Interviewer: The target is a His/Gly/Thr/Pro-type tRNA ligase C-terminal domain-containing protein from Cocleimonas.

Target sequence: MYLSQSNIDELREKVEHGGGFQIALVPMQSETFLNVKLATDQLYQDLINEGLTVLVDDRKQKPQNKFEVIAFLKIHHRVVISSRSISAKVYEYKDLKTDEFEKIPQTSVVEFLKKRVFDAHNN

Starting nanobody, numbered sequentially along the chain: QVQLQESGGGLVQAGGSLRLSCAASGSLSSNYSMGWYRQAPGKQREFVAISLLEREYYAGSVKGRFTISRDNAKNTVYLQMNSLEPEDTAVYYCNVQLGDTQYWGQGTQVTVSA

Structure prediction before any mutation:
């Protein structure tokens, strides 16, 4: 699901009633960088095809504003996509429960996220 | 700095084919995207095709007719353009995205006559 400003309060109500998102994707400057937009859209499709629930915050906003909404929606797995991270062939993952950060190779990110979501569900 | 050299443009009749090439040189890392944009007279520059993270992406208007390919050893990207239509007439620009920086070629003219 792609976030809009008009949906934030409605989505919070869904989270409080047991409906929410497992993963947040945060593209940086996707309105300017086509590579960021394309990589984000592809990762989104790959993740929903695996049955994961995913929120994309591609709004033209400062990073901290996007991170505040992700926290407001109680999403625990955050992935940042930037033109610099694409050049390094990685995505920047943060576990928002533990505050741990990892750079994950683009070739393994789907399997990495599946495992983290599965492990969190069973613990 | 990155320099881009396009080649392969020209005049072709509708239904014909052209192959564009773009060689990149200069201060390149191993991790950059390469692609093609085009600008028709009186229009904004538009995306055509990009090679990104070992995948190929196309604008809807060219999908199935154009094929992008990349030779990483030569830092070169190609655009095979088949079934050309008069609406494909434009200046075609090579683009490299490296980190937060975009580099552009000077462009090569493609003209498709009816």

Designer: None of these binders has been made or tested; all structures and binding effects are computed predictions.

Interviewer: The first mutant is S30G+N31E+G99L. In CDR1, Ser30 has no steady contact, while Asn31 hydrogen-bonds to the target's Ser87 and rests against Lys89. In CDR3, the Gly99 backbone hydrogen-bonds to the target's Ser83 and Ser87. What is the expected effect on binding?

Designer: It is expected to enhance binding, so this becomes the baseline. Gly30 grazes Ser87. Glu31 forms a salt bridge with Lys89, bonds to Ser87 backbone to backbone, and touches the target's Ile86. Leu99 keeps the bond to Ser83 and lies against the target's Arg84 and Ser87. Charge pairing and added packing may both help, but the mutations arrive together, so none can take the credit.

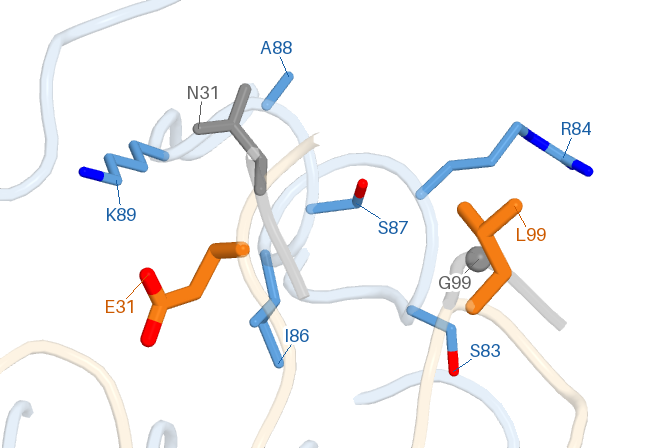
N31E and G99L beside the target's Ser83, Arg84, Ser87 and Lys89, with old side chains gray, new ones orange and target residues blue. Each close-up shows one of several predicted models, with close polar atoms joined by dashes; the description keeps to bonds found in a majority of the models.

Interviewer: Leu52 in CDR2 sits against the target's Asn35. Does L52V weaken or strengthen the association?

Designer: It is predicted to strengthen it, and Val52 joins the baseline. Valine still meets Asn35, while contacts shift elsewhere: the binder's Leu53 regains the target's Ile86, and its Gln97 bonds to the backbone of the target's Leu34, though Ser33 loses a bond to Asn35. The shorter side chain may let the loops settle better against the target's helices.

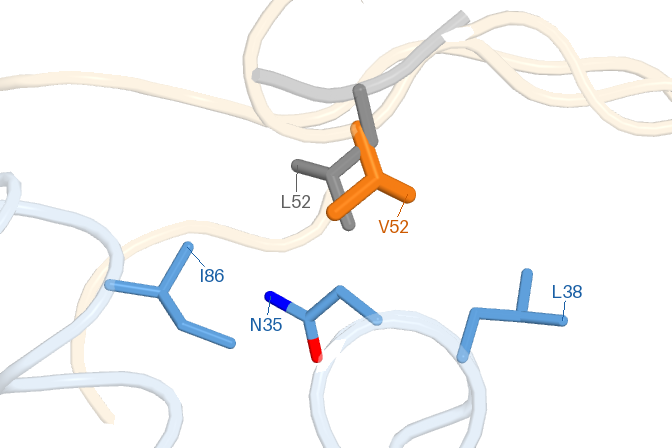
L52V with the target's Asn35, Leu38 and Ile86.

Interviewer: Glu31 pairs with the target's Lys89, Leu53 in CDR2 nestles against its Ile86 and Gln106, and Asp100 in CDR3 forms a salt bridge with its Arg84. After E31L+L53M+D100S, does the nanobody bind more or less avidly?

Designer: Far less avidly, the prediction suggests, so the baseline stays. No reliable binding arrangement emerges. Removing the acidic partners of Lys89 and Arg84 is a plausible cause, although the methionine could contribute.

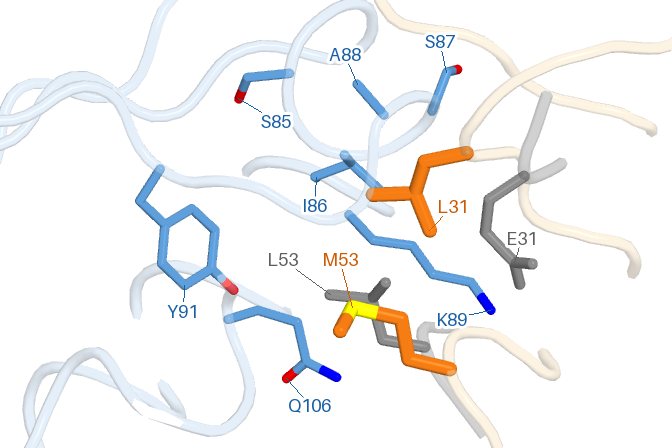
E31L and L53M overlaid on the baseline's pose, near the target's Ile86, Ser87, Lys89 and Gln106.

Interviewer: Thr101 in CDR3 only brushes the target's Phe33. What should T101P do to binding?

Designer: It is expected to diminish binding greatly. The complex becomes uncertain, which losing such a faint contact hardly explains. Proline restricts the backbone and lacks an amide hydrogen, so it may distort the loop right beside Asp100.

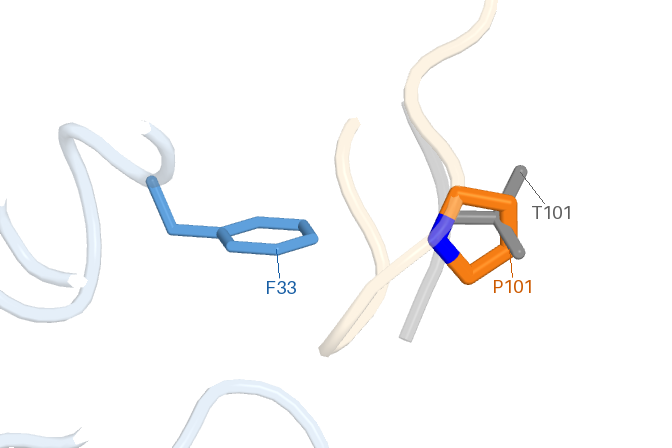
T101P overlaid on the baseline's pose, beside the target's Phe33.

Interviewer: D100R changes the aspartate that lies against the target's Arg84 and pairs with its charge. Is the association weaker or stronger?

Designer: Much weaker in the prediction, with no dependable placement of the nanobody. Arginine would put a positive charge opposite another, probably turning attraction into repulsion.

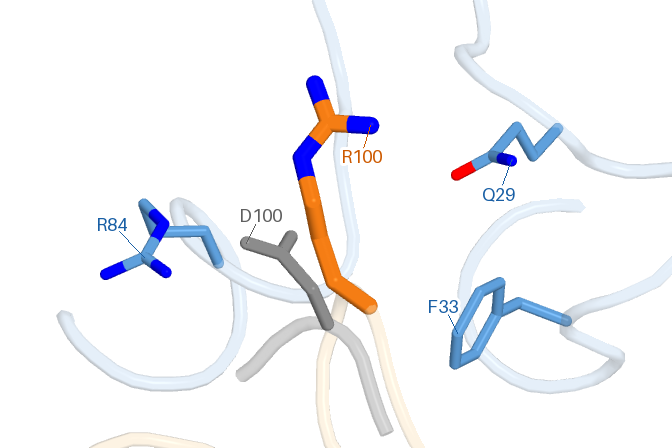
D100R overlaid on the baseline's pose, with the target's Gln29, Phe33 and Arg84.

Interviewer: In the baseline, Leu99 bonds through its backbone to the target's Ser83, Arg84 and Ser87, and presses against the last two. Does L99S bind more or less avidly?

Designer: Less avidly, according to the prediction, so leucine stays. Ser99 keeps the backbone hydrogen bonds but loses the packing. That suggests leucine's side chain adds something of its own by covering the surface of this helix.

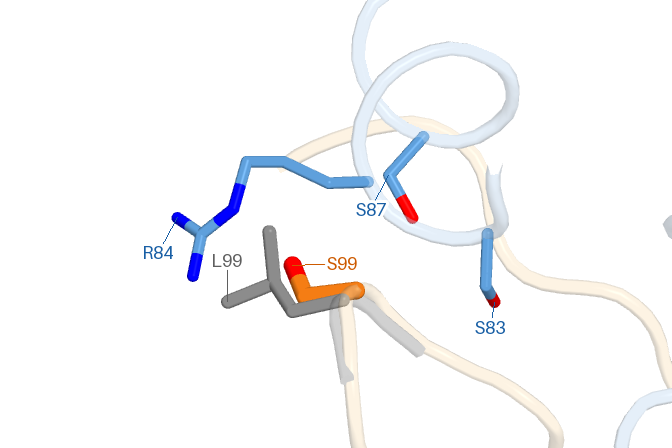
L99S with the target's Ser83, Arg84 and Ser87.

Interviewer: Next is L53S+R55K+L98M. Leu53 contacts the target's Ile86 and Gln106, Arg55 in CDR2 leans on and hydrogen-bonds to its Gln42, and Leu98 in CDR3 skims its Ser83 and Ser87. What effect do you expect?

Designer: A large loss of predicted binding. The mutant has no trustworthy pose. Serine offers little nonpolar surface to Ile86, and lysine keeps arginine's charge without its flat, hydrogen-bonding head. Either could matter, but their effects cannot be separated from each other or from L98M.

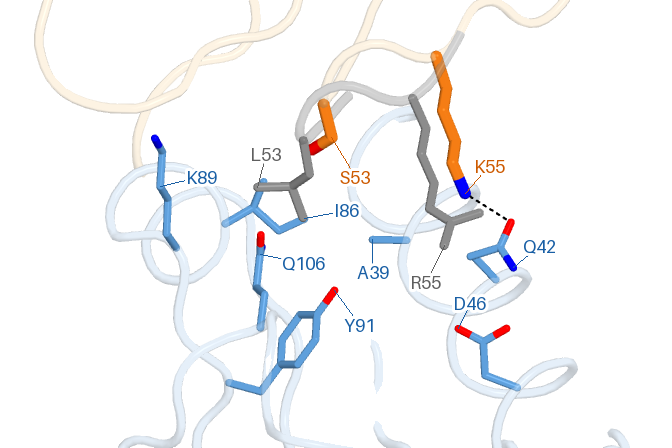
L53S and R55K with the target's Gln42, Asp46, Ile86 and Gln106.

Interviewer: L53M+L99V+D100W alters the leucine against the target's Ile86 and Gln106, the leucine along its Ser83, Arg84 and Ser87, and the aspartate paired with Arg84. Does it weaken or strengthen the association?

Designer: It is predicted to weaken it sharply, and no convincing complex forms in the model. Tryptophan is bulky and cannot make the salt bridge, which makes it a suspect, though the other mutations may share the blame.

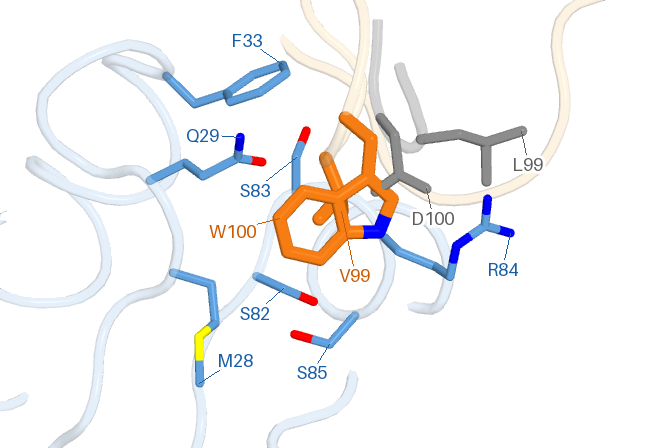
L99V and D100W overlaid on the baseline's pose, near the target's Phe33, Ser83 and Arg84.

Interviewer: D100L replaces only Arg84's partner, with a side chain of similar shape. More avid or less?

Designer: Far less avid, by prediction, with the binding geometry left unresolved. Leucine branches as aspartate does but carries no charge, so filling the space beside the target's arginine appears insufficient.

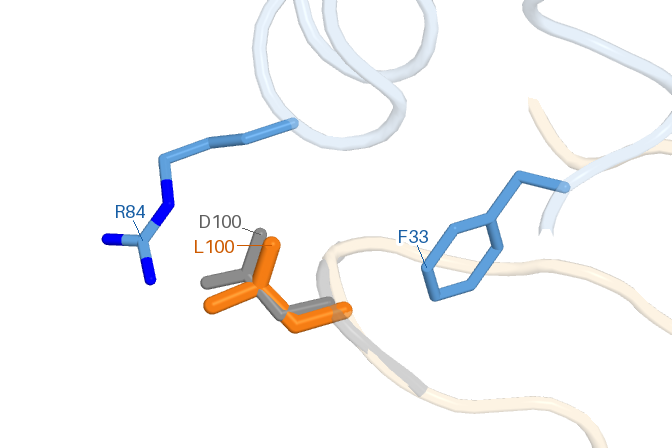
D100L with the target's Phe33 and Arg84.

Interviewer: Tyr57 in CDR2 rests on the target's Leu38. What is the expected effect of Y57E?

Designer: It should diminish binding severely. The model no longer places the nanobody with confidence. Glutamate removes the ring and brings a charge to a nonpolar helix residue, probably a poor match, though this mutant cannot show which feature of tyrosine matters.

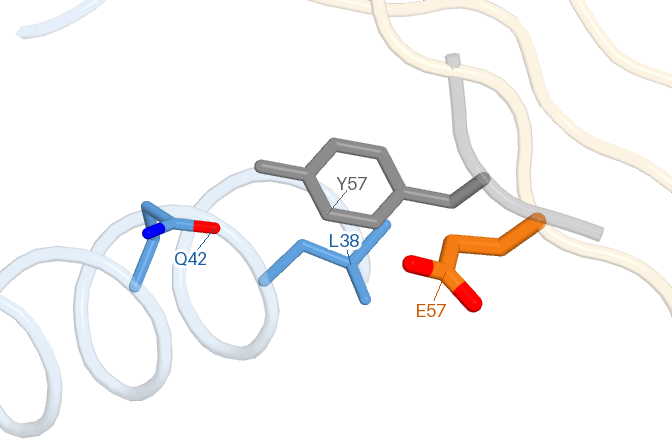
Y57E with the target's Leu38 and Gln42.

Interviewer: Now E31V+I50T+L53V. Glu31 engages the target's Ser87 and Lys89, Ile50 in CDR2 touches its Leu34, and Leu53 meets its Ile86 and Gln106. Weaker or stronger?

Designer: The computed association is much weaker, and there is no credible pose to inspect. The mutant gives up the charge facing Lys89 and trims nonpolar side chains on both sides of Val52. Any of those changes could be responsible.

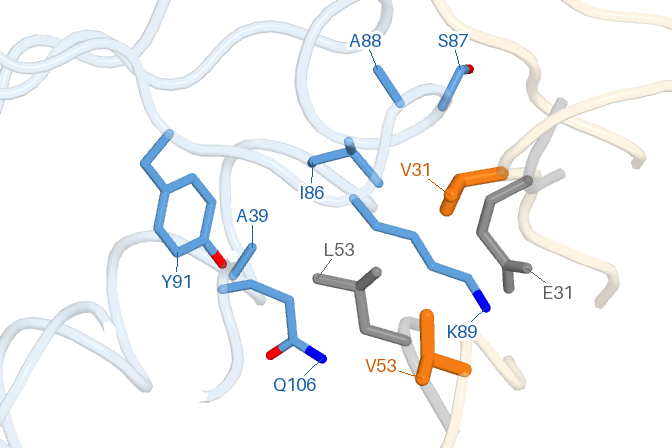
E31V and L53V overlaid on the baseline's pose, with the target's Ile86, Ser87, Lys89 and Gln106.

Interviewer: Y57F removes just the hydroxyl from the tyrosine lying on the target's Leu38. Does the nanobody bind more or less avidly?

Designer: Much less avidly in the prediction, so Tyr57 remains. Phe57 still lies on Leu38, and the contacts do not explain the drop. Both replacements tried here lack the phenolic hydroxyl, which hints that it matters, but no hydrogen bond from it to the target is evident.

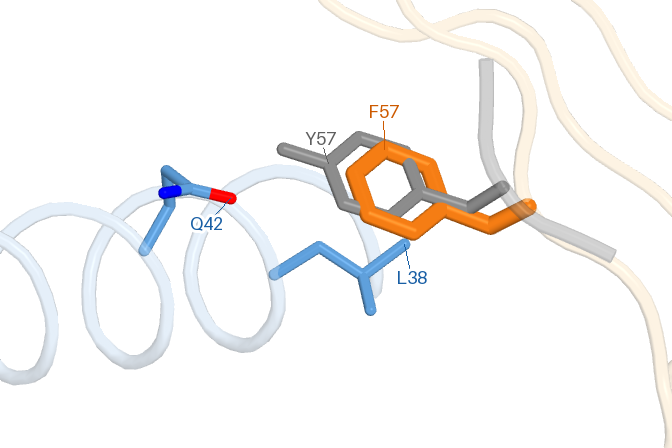
Y57F with the target's Leu38 and Gln42.

Interviewer: Gln97 in CDR3 hydrogen-bonds to the backbone of the target's Leu34 and Asn35, and sits against Asn35. What do you expect from Q97I?

Designer: It is expected to enhance binding, and Ile97 enters the baseline. The hydrogen bonds go, but isoleucine packs against the target's Phe33 as well as Asn35. Nonpolar contact with that ring may be worth more than polar bonds that must compete with water.

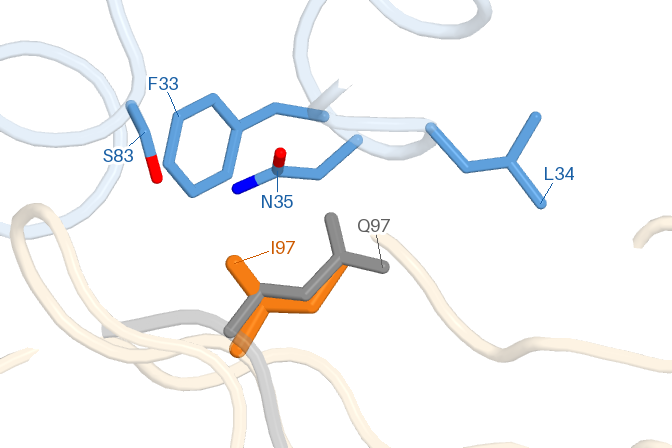
Q97I with the target's Phe33, Leu34, Asn35 and Ser83.

Interviewer: On that baseline, Asp100 still pairs with the target's Arg84. Does D100I weaken or strengthen the association?

Designer: It weakens the predicted association greatly, leaving the pose in doubt. Like leucine, isoleucine offers nothing to balance the arginine's charge. What suits position 97 apparently does not suit this part of the same loop.

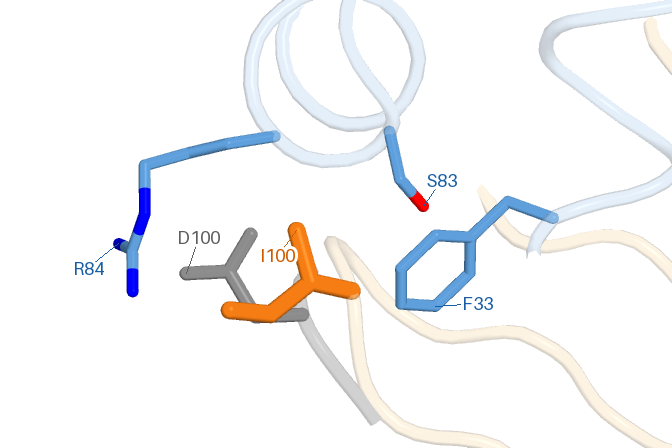
D100I overlaid on the baseline's pose, with the target's Phe33, Ser83 and Arg84.

Interviewer: Ile50 lies against the target's Leu34. After I50K, is binding more or less avid?

Designer: Far less avid, the model suggests, and it finds no clear way to dock the mutant. Lysine would carry a charge into a nonpolar contact, where shedding its water is likely to be costly.

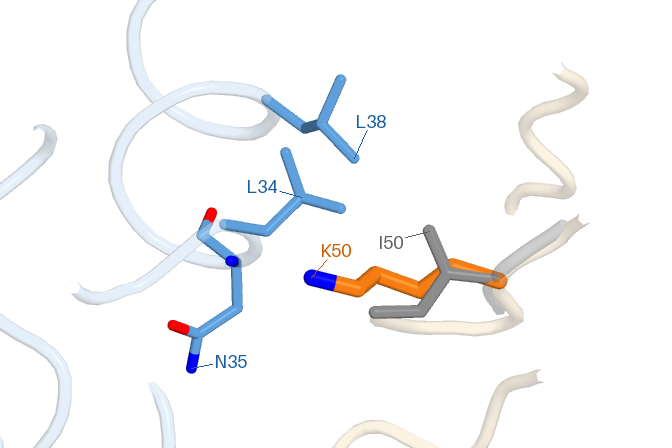
I50K overlaid on the baseline's pose, with the target's Leu34, Asn35 and Leu38.

Interviewer: L53Y changes only the leucine that touches the target's Ile86 and Gln106. What is the expected effect?

Designer: It is expected to diminish binding greatly. Tyr53 keeps those contacts and also reaches the target's Ala39, but the binder's Glu31 loses its salt bridge with Lys89. The larger ring may disturb the neighboring fit, so extra contact need not be a gain.

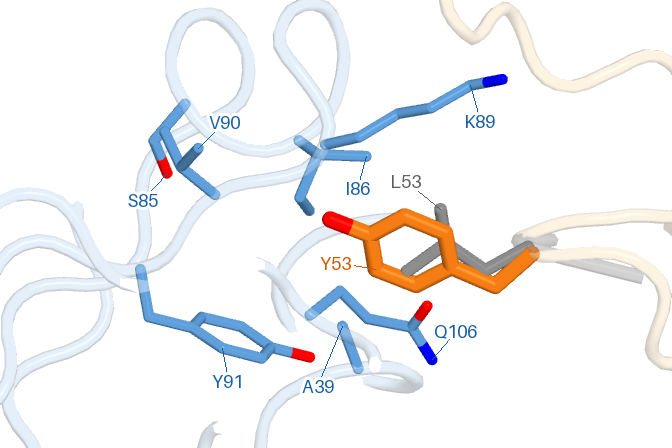
L53Y with the target's Ala39, Ile86, Lys89 and Gln106.

Interviewer: D100E lengthens the side chain paired with the target's Arg84. Does that weaken or strengthen the association?

Designer: Neither, as far as the prediction can tell, and the baseline keeps aspartate. Glu100 preserves both the packing and the salt bridge. Set beside the other replacements here, this suggests that negative charge matters more than exact length.

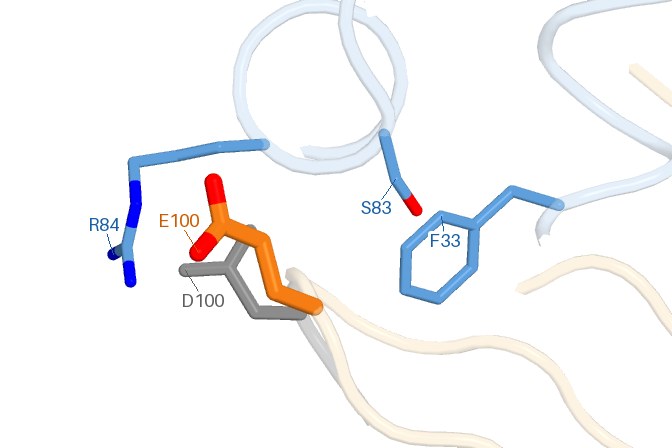
D100E with the target's Phe33, Ser83 and Arg84.

Interviewer: In S33K+L53I+D100N, the binder's Ser33 in CDR1 starts out just grazing the target's Asn35, Leu53 is against Ile86 and Gln106, and Asp100 is paired with Arg84. More avid or less?

Designer: Much less avid in the prediction, with no well-defined complex. Asparagine has aspartate's shape without its charge, which fits the pattern at position 100. Still, the long lysine or the differently branched isoleucine could also interfere.

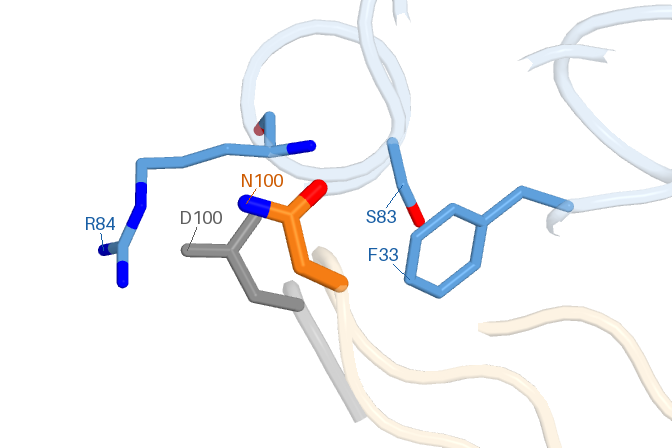
D100N overlaid on the baseline's pose, with the target's Phe33, Ser83 and Arg84.

Interviewer: Which design comes out best overall?

Designer: The one carrying S30G+N31E+L52V+Q97I+G99L. Its predicted binding is far better than the starting nanobody's, and its interface is modelled with confidence.

Final sequence: QVQLQESGGGLVQAGGSLRLSCAASGSLSGEYSMGWYRQAPGKQREFVAISVLEREYYAGSVKGRFTISRDNAKNTVYLQMNSLEPEDTAVYYCNVILLDTQYWGQGTQVTVSA

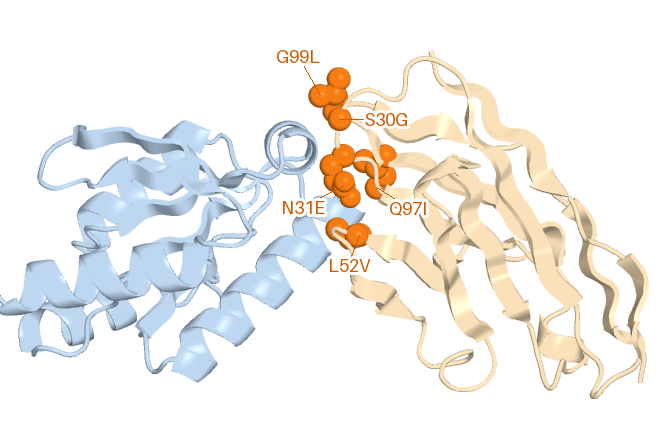
The whole final complex, with the target pale blue, the binder pale orange and side chains that differ from the start as orange spheres.

Interviewer: What does this target want from a binder?

Designer: The predictions favor acidic side chains facing its basic residues. The clearest case is aspartate or glutamate at binder position 100, opposite Arg84. Glu31 opposite Lys89 also looks useful, though it is never changed alone.

They also favor well-fitted nonpolar side chains: Ile50 on the target's Leu34, Val52 on Asn35, Leu53 on Ile86 and Gln106, Ile97 on Phe33, and Leu99 by Ser87, with its backbone bonded to Ser83 and Ser87. Position 57, over Leu38, prefers tyrosine even to phenylalanine. The binder's Arg55 bonds to Gln42, its framework Phe47 covers Leu34 and its Gln102 meets Thr32 and Phe33, but their individual worth is unknown.

The changes to avoid, on these predictions, are losing or reversing the charge at 100, putting lysine at 50 or glutamate at 57, enlarging 53 to tyrosine, shrinking 99 to serine, and placing proline at 101.